# Residue swaps in a minibinder against protoporphyrinogen IX dehydrogenase

The target was protoporphyrinogen IX dehydrogenase (menaquinone) from an unclassified Bacillota organism.

Target sequence: MDKKILVAYGSKRGSTAQIAERIGEILRQKGLQADVLDAGKVKDLTPYSKIILGSSVYYGLWHRNAVQFLKKNTEVLEKLPVWLFISGPTGPEDPVEHMDGQFYPKNLQPVIDRIHPRAITCFGGKLIINELSSFEKWIIKNVKAPEGDYRDWQAIASFAESIL

Starting binder sequence: MSARERRRERRRREYRELRKILRREERKLERRLRRVGDDDDAREAIEARLEIIRLLLEKAKNPDNPAAYNVLAE

A model of the two together, with the target as the first chain:
């Protein structure tokens, strides 16, 4: 039996989860079996032949579930093809250029070095200011982060297809 | 000057201004924390805000670090 592809995610407000679901949908449309799961709910990697892990980036930090997924499963992941993505930057600039290739904090470097992911990339994120607390609104005003949905669904589809 | 170096130079200027704003808010919150008395909910809220401000101050020290812009979006 052919093994499945896992699309795991760490997401606080759901935007990153939606990217992961779209990736899974595209893979299924190509005839593949894919599970899309919160990284914290994944207990067993034996069903999977390829791993995709996505994470939100809040205050420069990966979501805890994504970090724990990497650390708990490093030994298995270093033997599998792995793709990583983050989602965060808003604005019209290409998110890969905006991040200058800095897609994860330095404390994850040892884990990333062991896993040797096939690719790590960054997608634009979504920011809806009306959903934020007054303190969060004050932060956004002062860092001047643009509001809106900057997710590039063509880039996301191309990423999903590049895994095949 | 490369595009990467132009981004770094811009971030240096913007992060300096951001740190001034953050330090002012940090001092304001620290004064409120000293006055908060028996209100545990208010104390917890102030402490949570200080934690975020101090994290942002640390991120904004390095102009090579774009993370201070990626604060509340995913």
């Amino acid at each position: 039996m052919d093994k499945k592809i896992l699309v795991a995610y760490g997401s606080k407000r759901g935007s990153t989860a939606q990217i992961a679901e779209r990736i899974g949908e595209i893979l299924r449309q190509k005839g593949l079996q894919a599970d899309v799961l919160d990284a914290g709910k994944v207990k067993d990697l034996t069903p999977y032949s390829k791993i995709i892990l996505g994470s939100s980036v809040y205050y420069g930090l990966w979501h805890r579930n994504a970090v724990q997924f990497l650390k708990k499963n490093t030994e298995v992941l270093e033997k599998l093809p792995v793709w990583l993505f983050i989602s965060g930057p808003t604005g019209p600039e290409d998110p890969v250029e905006h991040m200058d290739g800095q897609f994860y904090p330095k404390n994850l470097q040892p884990v990333i070095d062991r896993i040797h992911p096939r690719a790590i990339t960054c997608f634009g994120g979504k920011l809806i200011i009306n959903e934020l607390s007054s303190f969060e609104k004050w932060i956004i005003k002062n860092v001047k982060a643009p509001e809106g949905d900057y997710r590039d669904w063509q880039a996301i589809a191309s990423f999903a297809e590049s895994i095949l | 000057m490369s595009a990467r170096e132009r981004r770094r130079e811009r971030r240096r200027r913007e992060y300096r201004e951001l740190r001034k704003i953050l330090r002012r808010e940090e001092r304001k919150l620290e004064r409120r924390l000293r006055r908060v008395g028996d209100d545990d909910d208010a104390r917890e809220a102030i402490e949570a805000r200080l934690e975020i401000i101090r994290l942002l101050l640390e991120k904004a020290k390095n102009p090579d670090n774009p993370a201070a812009y990626n604060v509340l979006a995913e």

All structures and outcomes described here were computed, and none was measured.

## 1. R49F

R49, in the binder's second helix, packed against target F135. For the R49F variant, predicted binding deteriorated sharply from the starting design, which remained the reference. No reliable pose emerged, so contacts could not explain the loss.

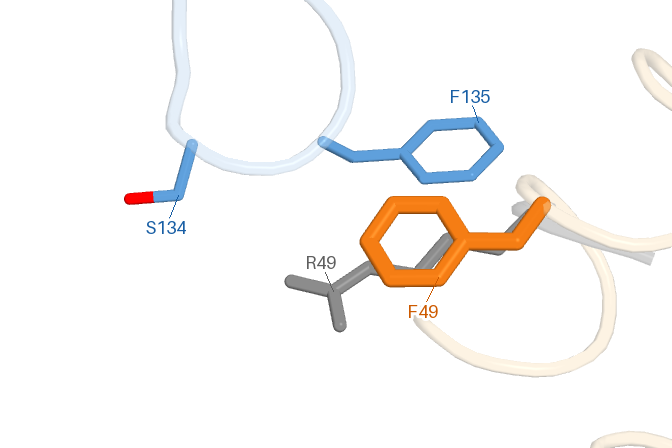
R49F near target S134 and F135, with the old side chain gray, the new one orange and target residues blue. Only one of the repeated predictions is pictured each time, with dashes for its possible hydrogen bonds; the discussion ignores those that don't recur across predictions.

## 2. R4H and E74I

R4, in the binder's first helix, formed a salt bridge with target D100. The binder's C-terminal E74 hydrogen-bonded to the target's S11–T16 segment, Y58, S87 and K126. Upon these swaps, the complex was predicted to form about as readily, and neither was kept. H4 only grazed D100, and I74 merely packed against R13, suggesting that the original polar contacts added little net benefit.

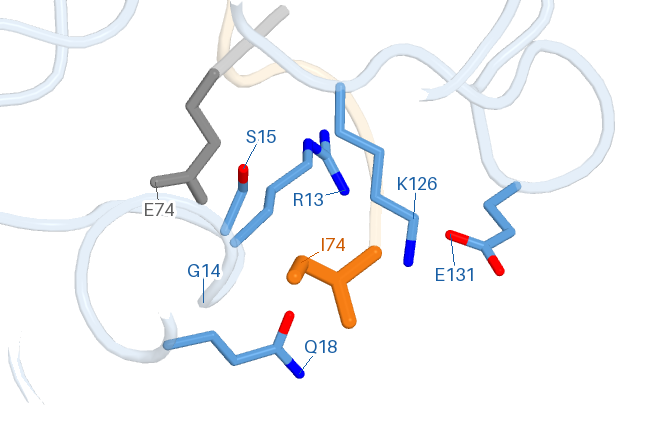
E74I near target R13, G14, S15 and K126, with the old binder laid onto the new pose.

## 3. I53V

I53, in the binder's second helix, rested against target F135. With I53V introduced, the predicted verdict was essentially no change, and the reference stood. V53 still packed on F135, so a smaller branched hydrophobic side chain apparently sufficed.

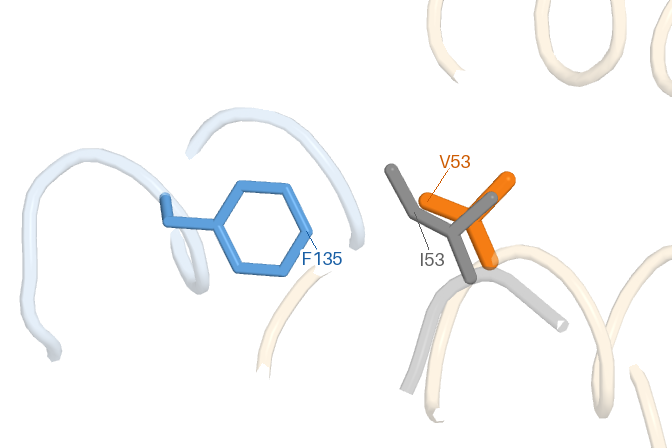
I53V beside target F135.

## 4. L18I and L56I

Binder L18, in the first helix, touched target N142 and V143, while L56, in the second, touched target Y59 and I139. For this variant, predicted binding persisted almost unchanged, and the swaps were not retained. I18 held only V143, whereas I56 kept both partners. Preserving size and hydrophobicity probably made the pair tolerable.

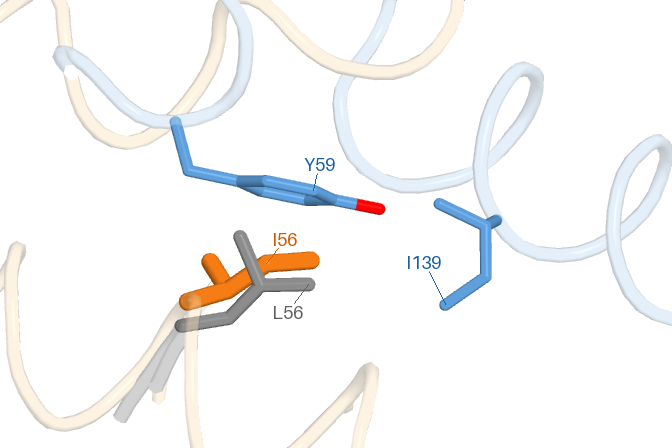
L56I beside target Y59 and I139.

## 5. I53S

Binder I53 provided nonpolar packing against target F135. Upon I53S, the complex was predicted to form far less readily, and the swap was discarded. S53 scarcely reached F135. Since valine had been tolerated, the position seemed to need a hydrophobic surface that small, polar serine could not supply.

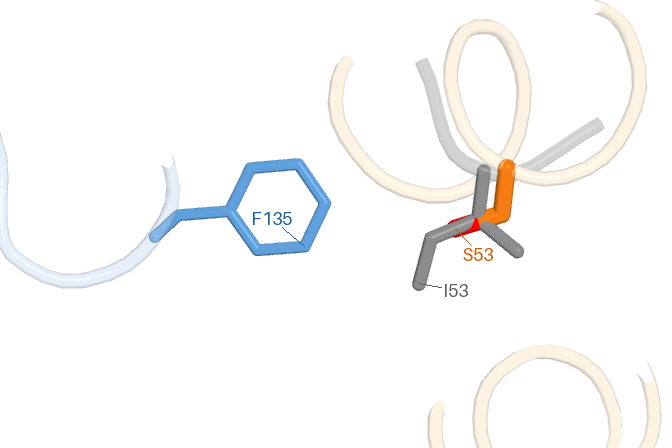
I53S beside target F135.

## 6. I21M

I21, in the binder's first helix, lay against target W138 and N142. With I21M introduced, the predicted verdict was impairment, leaving the reference in place. M21 kept N142 but lost W138. Flexible methionine may have covered the tryptophan less well than branched isoleucine.

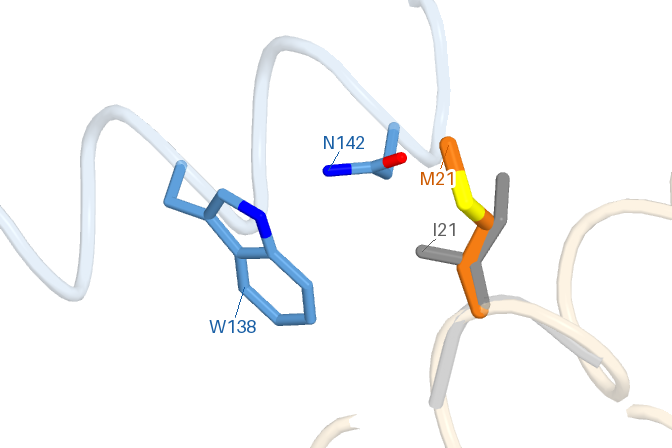
I21M near target W138 and N142.

## 7. E25K

E25, one turn further along the binder's first helix, packed on target W138. For the E25K variant, predicted binding improved, and it became the reference. K25 touched F135 as well as W138, and binder I53 also reached W138. Lysine's long aliphatic chain and positive charge plausibly suited this aromatic patch better than a carboxylate.

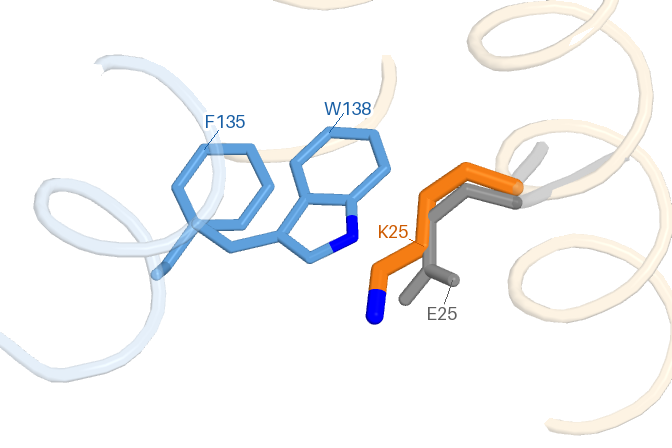
E25K beside target F135 and W138.

## 8. A67W and L72V

In the binder's C-terminal loop, A67 had no lasting target contact, while L72 packed on target Y58, Y59, E136, I139 and I140. Upon these swaps, the complex was predicted to form more readily, and both entered the reference. W67 settled against target V57, G60, M99, F103 and Y104, while V72 touched Y59, I140 and V143. Binder E14 also gained a salt bridge with target K144. The indole may have filled a hydrophobic site beyond alanine's reach, although neither swap was tested alone.

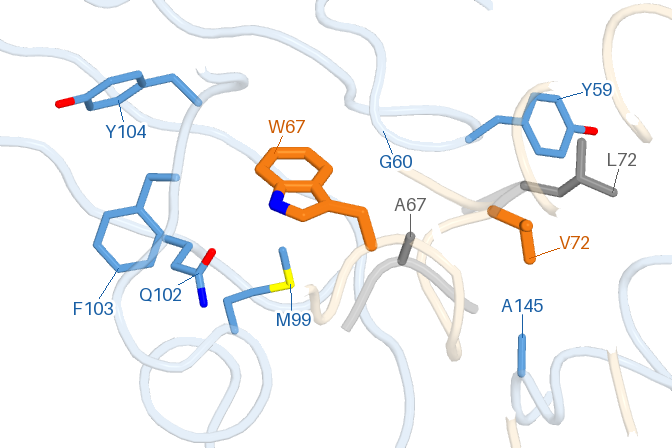
A67W and L72V among target Y59, G60, M99, F103 and Y104.

## 9. L55Y

L55, in the binder's second helix, contacted target L61. With L55Y introduced, the predicted verdict was impairment, and the swap was dropped. Y55 spread across target Y59, G60 and L61, while binder N70 lost its packing on target T90. The broader contact brought no benefit, perhaps because the bulky ring disturbed the fit of the binder's loop.

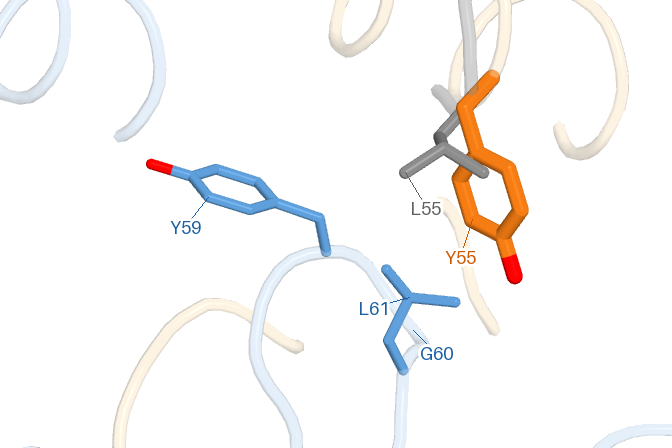
L55Y beside target Y59, G60 and L61.

## 10. A73S and E74G

At the binder's tip, A73 packed on target L127, and E74 hydrogen-bonded to target S11–T16, Y58 and S87. For this variant, predicted binding stayed about the same, so the reference was retained. S73 hydrogen-bonded to target V57, Y58 and S87, while G74 bonded through its backbone to S11, R13, G14 and Y58. Main-chain contacts may have compensated for the missing glutamate side chain.

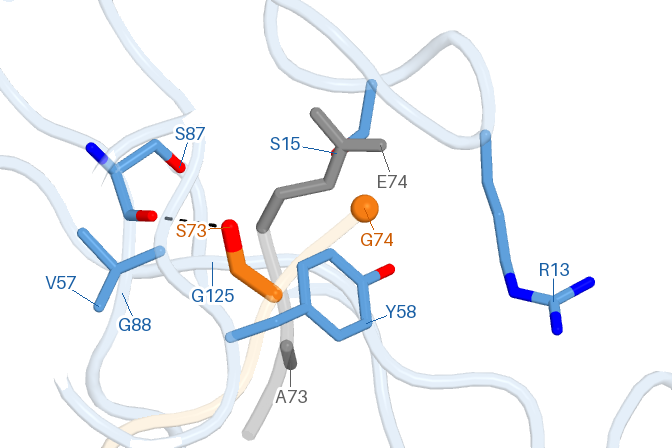
A73S and E74G among target R13, V57, Y58, S87 and G88.

## 11. E14A and P66S

E14, in the binder's first helix, paired with target K144, and P66, in its loop, packed on target M99 and Q102. Upon these swaps, the complex was predicted to form less readily, and both were rejected. A14 made no stable contact, while S66 hydrogen-bonded to M99 and Q102. Binder Y69 lost its hydrogen bond to target H98. The missing salt bridge, a loop loosened without proline, or both could have been responsible.

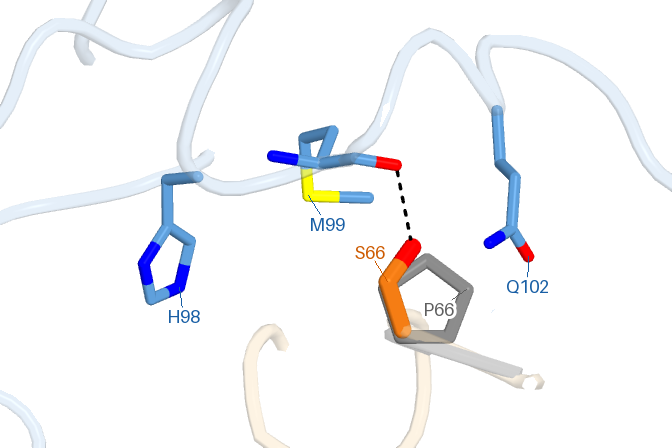
P66S near target H98, M99 and Q102.

## 12. R4H and P66Y

Binder R4 packed against target D100, and binder P66 against target M99 and Q102. With both swaps introduced, the predicted verdict was impairment, and the reference was unchanged. H4 had no persistent contact, Y66 only brushed H98, M99 and Q102, and binder R7 lost target E97 and D100. R4H had been tolerated in trial 2, which cast suspicion on P66Y, though the background differed and neither swap was isolated.

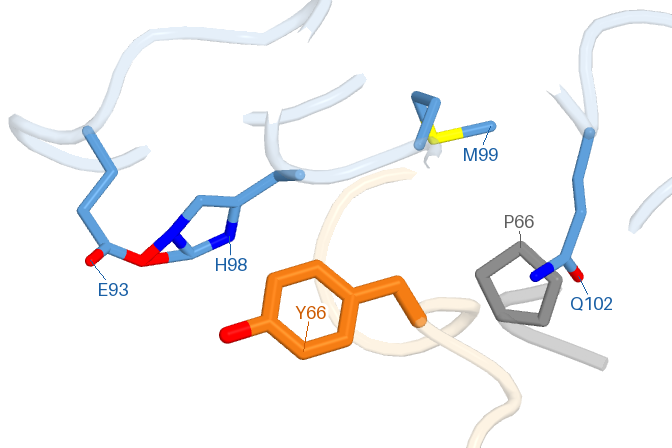
P66Y near target H98, M99 and Q102.

## 13. A73S

Binder A73, next to the C-terminus, touched target L127. For the A73S variant, predicted binding was essentially unaltered, and the swap was not carried forward. S73 hydrogen-bonded to target V57, Y58 and S87, but the backbone bond between binder V71 and target Y59 disappeared, as did the bond from binder E74 to target S11. The loop seemed to exchange contacts without a net gain.

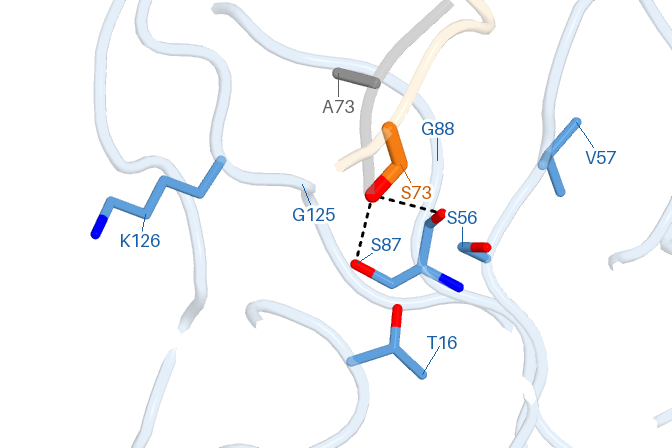
A73S near target V57, S87 and G88.

## 14. E74Q

Binder E74 directed its side chain toward target S11–T16, S56 and Y58. Upon E74Q, the complex was predicted to form more readily, and this variant became the reference. The backbone of Q74 bonded to target S11–S15 and K126, while the residue packed on R13, L127 and I128 and its side chain hydrogen-bonded to the I128 backbone. Isoleucine and glycine had also removed the side-chain charge, in paired swaps, without benefit. The gain therefore probably depended on the amide finding a new partner while the main chain occupied the target loop.

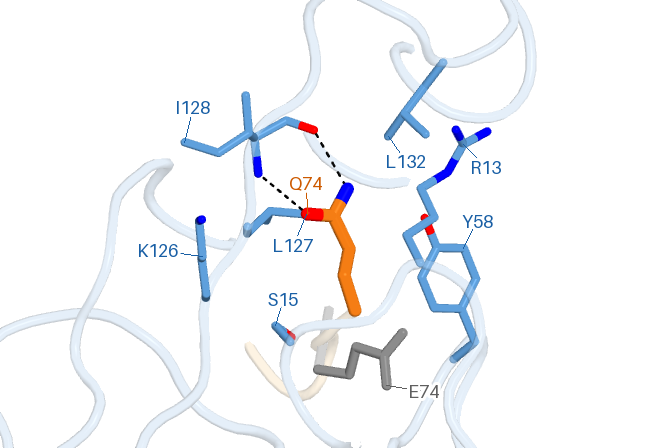
E74Q near target R13, S15, K126, L127 and I128.

## 15. R7Q

R7, in the binder's first helix, formed a salt bridge with target D100, packed on E97 and hydrogen-bonded to its backbone. With R7Q introduced, the predicted verdict was impairment, and the reference stood. Q7 only skimmed target E93. The salt bridges from binder R10, R11 and E14 to target E93, D100 and K144, respectively, also vanished, although binder R4 gained one with D100. Arginine's charge and reach likely held this helix against the acidic patch.

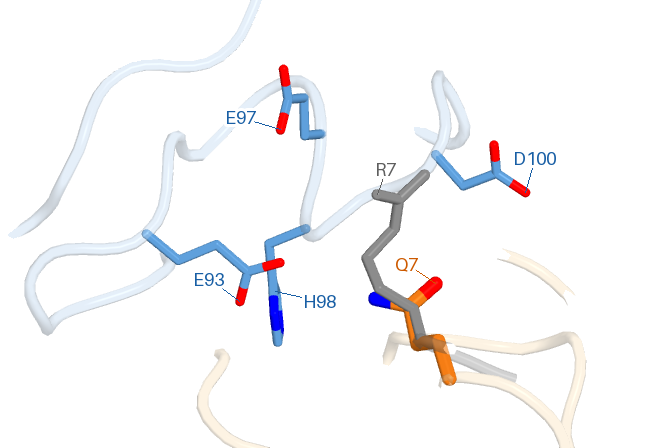
R7Q near target E93, E97 and D100.

## 16. R7S and R49F

Binder R7 engaged target E97 and D100, and binder R49 lay against target F135. For this variant, predicted binding deteriorated sharply, and neither swap was kept. S7 had no sustained contact, and the neighboring salt bridges were lost as they had been with R7Q. F49 packed on target F135, W138 and I139, yet this did not rescue the design. Both swaps may have contributed, since replacing either arginine alone had been unfavorable.

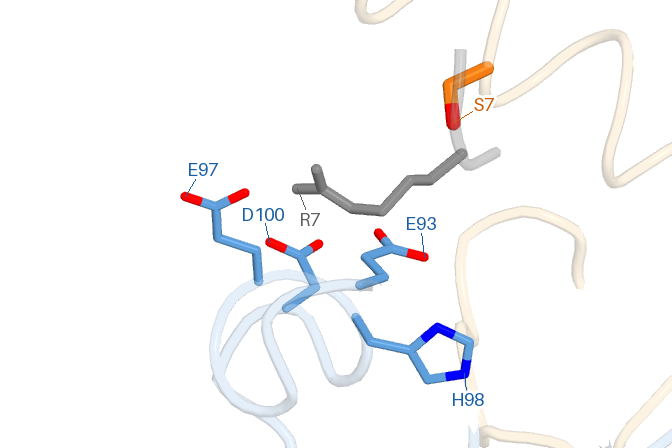
R7S near target E93, E97 and D100.

## The best design

The best design came from trial 14 and carried E25K, A67W, L72V and E74Q. It was predicted to bind far better than the starting design, with a confidently modelled interface.

Final binder sequence: MSARERRRERRRREYRELRKILRRKERKLERRLRRVGDDDDAREAIEARLEIIRLLLEKAKNPDNPWAYNVVAQ

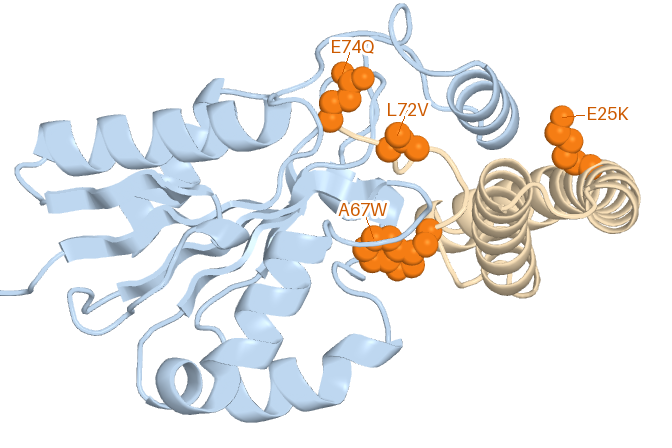
The final complex, with the target pale blue, the binder pale orange and side chains that differ from the start shown as orange spheres.

## What the predictions favored

Against target F135, W138, I139 and Y59, the predictions favored aliphatic packing from binder I21, L22, I52, I53 and L56. Position 53 accepted valine but not serine, and methionine at 21 was unfavorable, as was tyrosine at 55 near target L61. Lysine was preferred to glutamate at 25. Arginine was preferred to phenylalanine at 49, for reasons the contacts did not reveal.

The target's acidic patch of E93, E97 and D100 favored long, positively charged side chains. Binder R7 appeared central, supported by R10 and R11, and neutral replacements at 7 were best avoided.

In the binder's C-terminal loop, the predictions favored tryptophan at 67, against target V57, M99, F103 and Y104, together with valine at 72. Both variants lacking P66 fared worse, although each carried another swap. At 74, glutamine was the best residue tried, bonding to target I128 while its backbone engaged S11–S15. Wider packing or new hydrogen bonds, as with L55Y and A73S, did not by themselves improve predicted binding.